# Tuning a nanobody against a tRNA-binding domain

The starting design is a 125-residue nanobody (VHH) set against the tRNA-binding domain of Enterococcus faecalis methionine--tRNA ligase. All structures and binding effects here come from prediction, not from laboratory tests.

Target sequence: DFDKVELKVAEVIDCKKVKGADKLLQFRLDAGDENHRQILSGIAEFYPDPAALIGKKVVIVANLKPRKMRGQISQGMILSAESPEGKLQIVEAPKEMPNGAGIA

Starting binder: QVQLVETGGGLVQAGGSLRLSCAASGRTFRILGIAWFRQAPGTEREFVALISNQGKDLYADSVKGRFVISRDNDKNMAYLQMNSLKSEDTAIYYCGAAMIIEDDDGEMHFRIDYWGQGTQVTVSS

Numbering is sequential along each chain, with no antibody scheme. The binder's CDR3 pairs backbone to backbone with the target strand at Ser80 and Glu82, laying its side chains over a hydrophobic patch around target Leu79. CDR1 meets target Phe2 and Val5, CDR2 reaches target Met97 and Ile103, and the framework covers target Pro84 and Val91.

Each mutant is built from, and compared with, the baseline: the best design so far.

## p.Gln54Asn and p.Leu58Tyr

Problem: Is binding impaired by p.Gln54Asn with p.Leu58Tyr?

Solution: Yes, it is predicted to be severely impaired, and no reliable pose emerges. In the baseline's CDR2, Gln54 hydrogen-bonds to the target's Val5 backbone, and Leu58 nestles against target Ala93, Met97 and Ile103. Asparagine may fall short, or tyrosine may be too bulky.

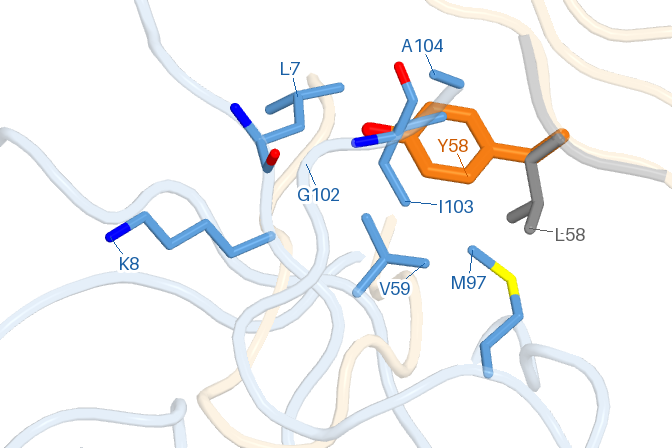
The p.Leu58Tyr mutation overlaid on the baseline pose near target Met97 and Ile103, with the old side chain gray, the new one orange and target residues blue. Only one of the repeated predictions is pictured each time, with dashes for its possible hydrogen bonds; the text counts only contacts that most of the models share.

## p.Ser52Gly and p.Arg111Tyr

Problem: Could p.Ser52Gly with p.Arg111Tyr boost affinity?

Solution: No, predicted binding falls sharply, and the mutant cannot be placed with confidence. Ser52 in CDR2 only grazes target Leu7, whereas Arg111 in CDR3 forms a salt bridge with target Glu82 and rests on target Leu88. Tyrosine lacks the positive charge, making that mutation the likelier cause.

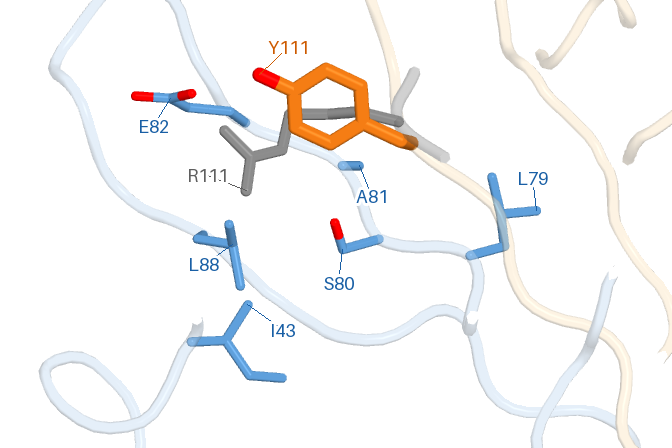
The p.Arg111Tyr mutation overlaid on the baseline pose near target Glu82 and Leu88.

## p.Leu32Ile and p.Arg111Met

Problem: What would you expect from p.Leu32Ile with p.Arg111Met?

Solution: Expect much weaker binding, with no dependable pose. Methionine resembles arginine's greasy stem but cannot form a salt bridge with target Glu82. In CDR1, isoleucine's earlier branching may also disturb the fit Leu32 has with target Phe2 and Val5.

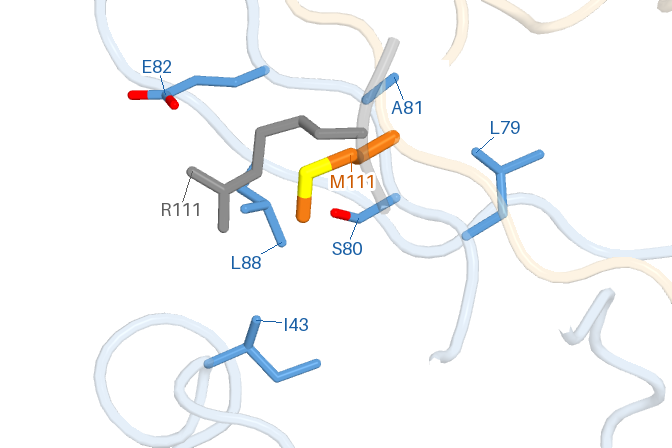
The p.Arg111Met mutation overlaid on the baseline pose near target Glu82 and Leu88.

## p.Tyr59Arg and p.Arg111Ala

Problem: Does binding suffer from p.Tyr59Arg with p.Arg111Ala?

Solution: Yes, badly in the prediction, which finds no convincing complex. Tyr59 in CDR2 merely brushes target Pro94. Alanine at 111 plausibly costs more, as it removes both the charge facing target Glu82 and the reach to target Leu88.

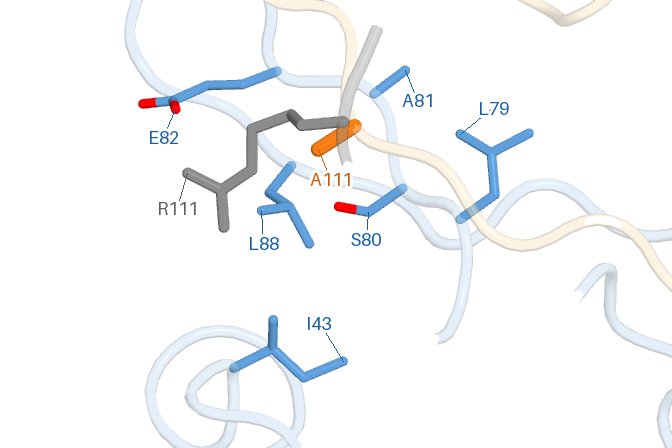
The p.Arg111Ala mutation overlaid on the baseline pose near target Glu82 and Leu88.

## p.Leu32Trp and p.Asp57Asn

Problem: Could p.Leu32Trp with p.Asp57Asn strengthen binding?

Solution: No, modelled binding drops steeply and the pose becomes uncertain. Tryptophan may overfill the space Leu32 occupies beside target Phe2 and Val5. Asp57 in CDR2 hardly meets target Ile103, though losing its charge could also matter.

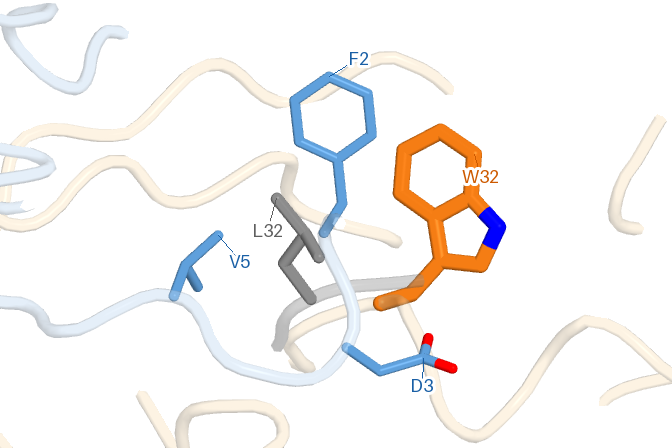
The p.Leu32Trp mutation overlaid on the baseline pose near target Phe2 and Val5.

## p.Leu50Ile and p.Arg111Ser

Problem: What should follow from p.Leu50Ile with p.Arg111Ser?

Solution: Expect far weaker binding, again without a trustworthy pose. Leu50 in CDR2 makes only glancing contact with target Leu7 and Leu79. Serine at 111 is polar but short and neutral, so the salt bridge to target Glu82 is again the suspected loss.

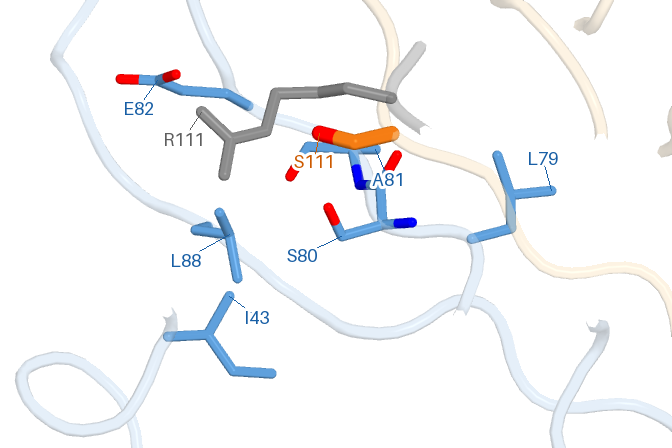
The p.Arg111Ser mutation overlaid on the baseline pose near target Glu82 and Leu88.

## p.Arg30Leu and p.Lys56Gly

Problem: Is binding impaired by p.Arg30Leu with p.Lys56Gly?

Solution: Not at all; it is predicted to be enhanced. Neither arginine nor leucine at CDR1 position 30 holds a steady target contact here. In CDR2, Lys56 lies against target Ile103 and Ala104, which glycine scarcely reaches. The contacts do not explain the gain, though glycine may let the loop settle more comfortably. Both mutations enter the baseline.

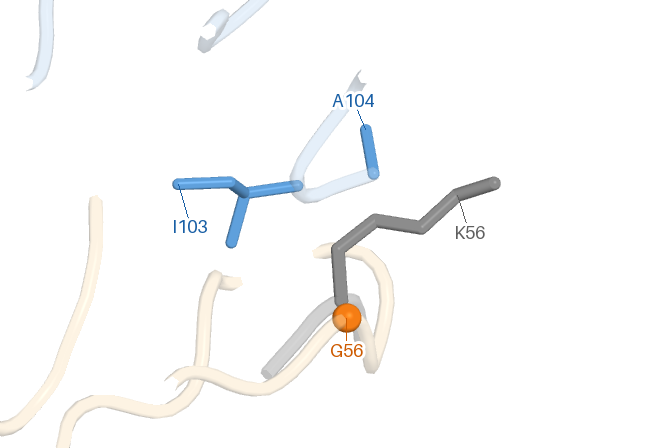
The p.Lys56Gly mutation near target Ile103 and Ala104.

## p.Ser52Lys and p.Asp105Thr

Problem: Could p.Ser52Lys with p.Asp105Thr boost affinity?

Solution: No, the model predicts reduced binding. In the new baseline, Ser52 hydrogen-bonds to the target's Ile103 backbone; lysine keeps that bond and adds contact with target Leu7 and Ile103. In CDR3, however, neutral threonine gives up Asp105's salt bridge to target Lys23, a plausible cost. Binder Arg111 gains contact with target Leu88, while binder Phe110 loses target Ile78.

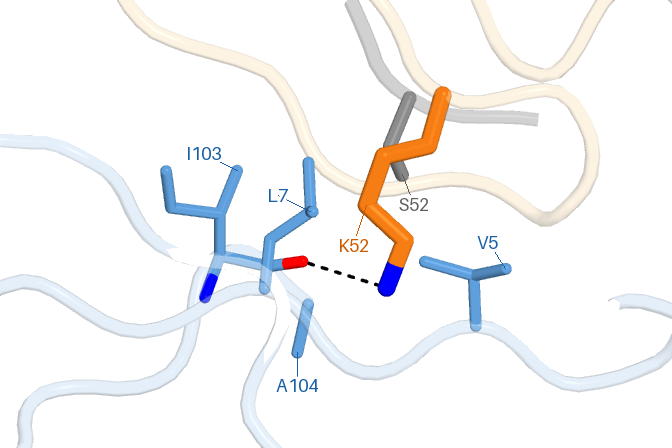
The p.Ser52Lys mutation near target Leu7 and Ile103.

## p.Met108Asp and p.Phe110Val

Problem: What would you expect from p.Met108Asp with p.Phe110Val?

Solution: Expect much weaker binding. In CDR3, Phe110 spans target Leu7, Val61, Met77, Ile78 and Leu79; valine keeps the backbone bond to target Ser80 but misses Leu7 and Ile78. Position 108 trades its contact with target Met77 for a backbone hydrogen bond to target Arg67. Both mutations probably leave the hydrophobic patch underfilled. Binder Lys64 also loses its salt bridge to target Glu96.

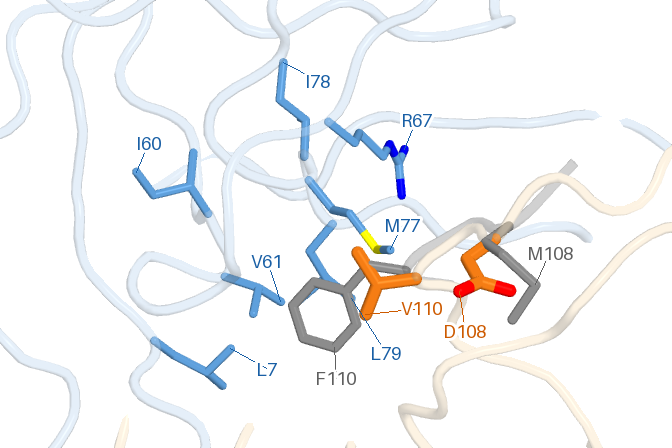
The p.Phe110Val and p.Met108Asp mutations near target Leu7, Arg67, Met77 and Ile78.

## p.Ile100Val and p.Phe110Leu

Problem: Does binding suffer from p.Ile100Val with p.Phe110Leu?

Solution: Yes, it is predicted to weaken. Valine at CDR3 position 100 still meets target Phe2 and Met77. Leucine at 110 keeps most of phenylalanine's partners but loses target Leu7, suggesting that the ring's reach matters. New contacts from binder Arg111 and Trp115 to target Glu82 do not compensate.

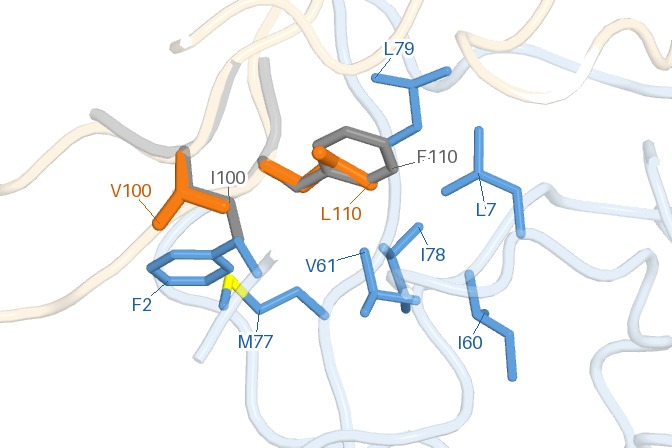
The p.Phe110Leu and p.Ile100Val mutations near target Phe2, Leu7 and Met77.

## p.Ser52Gly and p.Gly56Glu

Problem: Could p.Ser52Gly with p.Gly56Glu tighten binding?

Solution: No, computed binding declines. Glycine at 52 loses the hydrogen bond to the target's Ile103 backbone and only skims target Leu7. Glutamate at 56 adds contact with target Gly102 and Ile103 but brings a charge to a largely nonpolar spot. Either could be responsible.

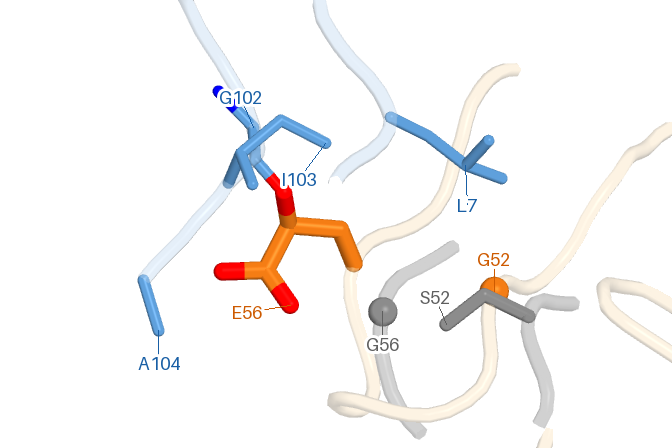
The p.Gly56Glu and p.Ser52Gly mutations near target Leu7, Gly102 and Ile103.

## p.Gly56Ile and p.Ile112Phe

Problem: What should follow from p.Gly56Ile with p.Ile112Phe?

Solution: Expect far weaker binding. Isoleucine at 56 sits against target Ile103 and Ala104. In CDR3, phenylalanine keeps Ile112's contacts with target Leu79 and Ala81 and adds target Val91. These extra contacts do not explain the decline; the added bulk may strain the fit. Binder Arg111 gains contact with target Glu82 and Leu88, but binder Asp113 now approaches the like-charged Glu82.

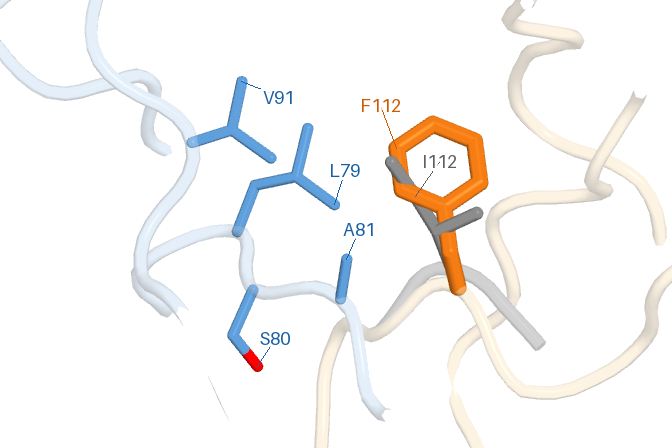
The p.Ile112Phe mutation near target Leu79, Ala81 and Val91.

## p.Leu32Pro and p.Leu58Gln

Problem: Is binding impaired by p.Leu32Pro with p.Leu58Gln?

Solution: Yes, severely in the model, which settles on no clear pose. Proline may distort CDR1 where Leu32 meets target Val5. Glutamine puts a polar amide where Leu58 rests on nonpolar target Ala93, Met97 and Ile103, probably a poor match.

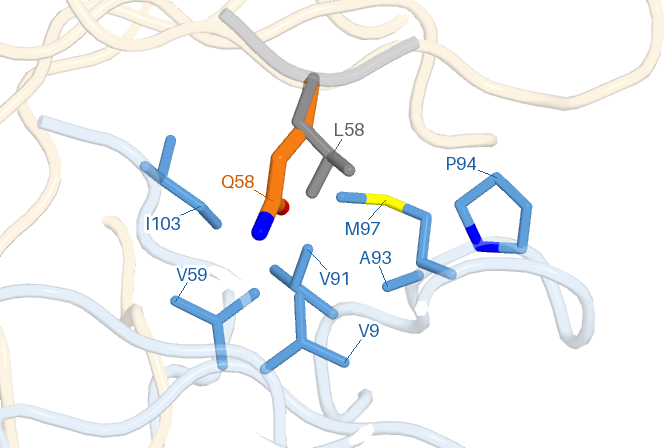
The p.Leu58Gln mutation overlaid on the baseline pose near target Ala93, Met97 and Ile103.

## p.Gly56Ile and p.Arg111Met

Problem: Could p.Gly56Ile with p.Arg111Met boost affinity?

Solution: No, predicted binding is greatly reduced, and no credible pose remains. Methionine again removes the charge paired with target Glu82. Isoleucine may also stiffen CDR2 where Gly56 passes lightly over target Ile103 and Ala104.

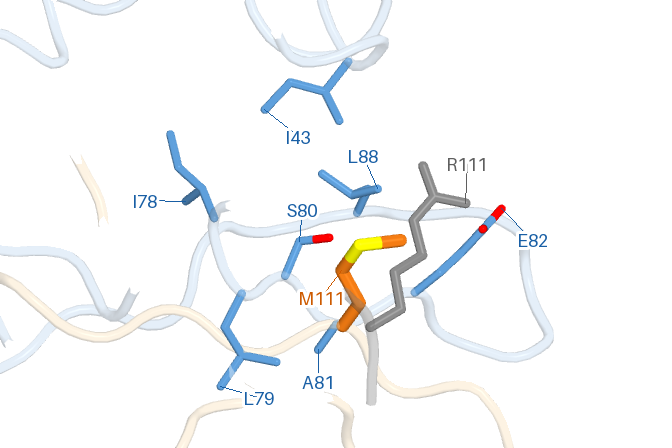
The p.Arg111Met mutation overlaid on the baseline pose near target Ser80, Glu82 and Leu88.

## p.Asp57Ser and p.Phe110Tyr

Problem: What would you expect from p.Asp57Ser with p.Phe110Tyr?

Solution: Expect much weaker binding. Serine at 57 grazes target Ile103 as aspartate does, and tyrosine keeps all of Phe110's partners, so the contacts explain little. Burying a hydroxyl in the hydrophobic patch may be costly, or Asp57 may support CDR2. Binder Arg111 gains target Leu88, while binder Asp113 nears the like-charged target Glu82.

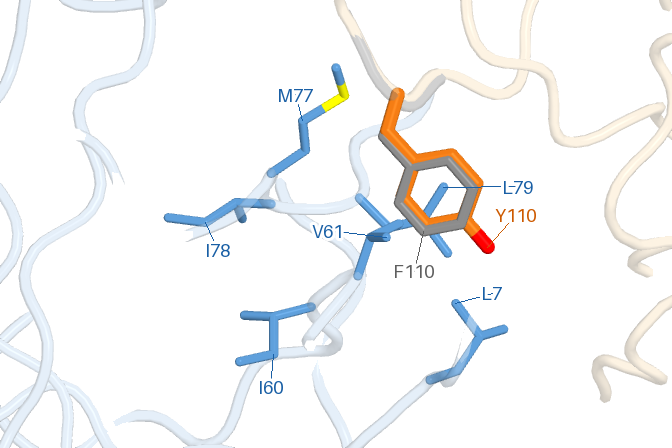
The p.Phe110Tyr mutation near target Leu7, Val61 and Leu79.

## p.Asn53Arg and p.Glu107Ile

Problem: Does binding suffer from p.Asn53Arg with p.Glu107Ile?

Solution: No, it is predicted to improve. Asn53 in CDR2 has no lasting target contact, whereas arginine lies against target Asp3 and forms a salt bridge with it, a plausible source of the gain. In CDR3, isoleucine gives up Glu107's hydrogen bond to the target's Gly42 backbone and only brushes target Lys23, Leu24 and Gly42. Binder Gln54 gains a hydrogen bond to the target's Asp3 backbone, and binder Asp105 and Arg111 add packing against their salt-bridge partners. Both mutations enter the baseline.

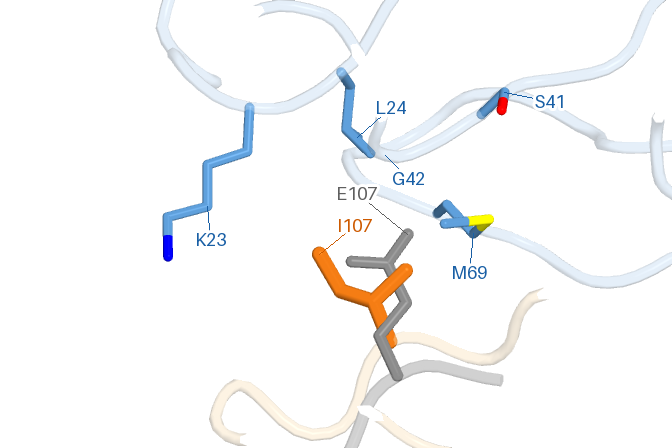
The p.Glu107Ile mutation near target Lys23, Leu24 and Gly42.

## p.Arg30Leu, p.Asn53Arg, p.Lys56Gly and p.Glu107Ile together

The best design carries these four mutations. It is predicted to bind far better than the start, through a confidently modelled interface in which binder Leu30 now meets target Phe2.

Final binder: QVQLVETGGGLVQAGGSLRLSCAASGRTFLILGIAWFRQAPGTEREFVALISRQGGDLYADSVKGRFVISRDNDKNMAYLQMNSLKSEDTAIYYCGAAMIIEDDDGIMHFRIDYWGQGTQVTVSS

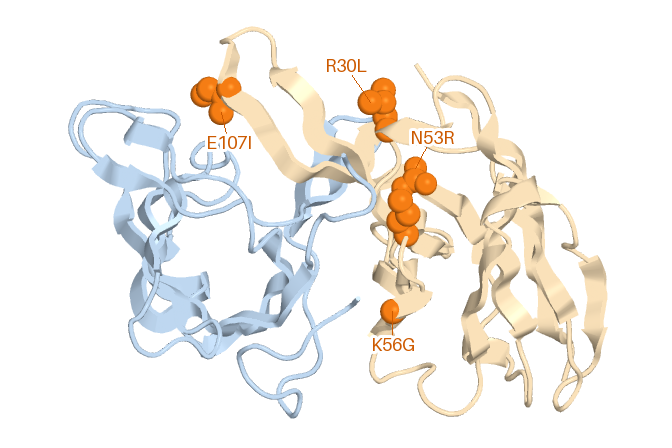
The whole final complex, with the target pale blue, the binder pale orange and side chains that differ from the start as orange spheres.

## What this target wants

Because mutations come in pairs, each position's role is an inference. The predictions favor a CDR3 paired with the target backbone at Ser80 and Glu82. Phe110 fills the hydrophobic patch, Arg111 supplies a long, positive side chain for target Glu82, and Ile112 covers target Leu79 and Ala81.

Around that core, they favor leucine at binder positions 32 and 58, a nonpolar Met108, Ser52 bonding to the target's Ile103 backbone, and glycine at 56. Complementary charges line the rim: binder Arg53, Asp105 and Lys64 meet target Asp3, Lys23 and Glu96, respectively.

They disfavor a neutral residue at binder position 111, a smaller or hydroxyl-bearing one at 110, extra bulk at 112, and reshaping the leucines at 32 and 58. On this target, more contacts alone do not ensure better predicted binding.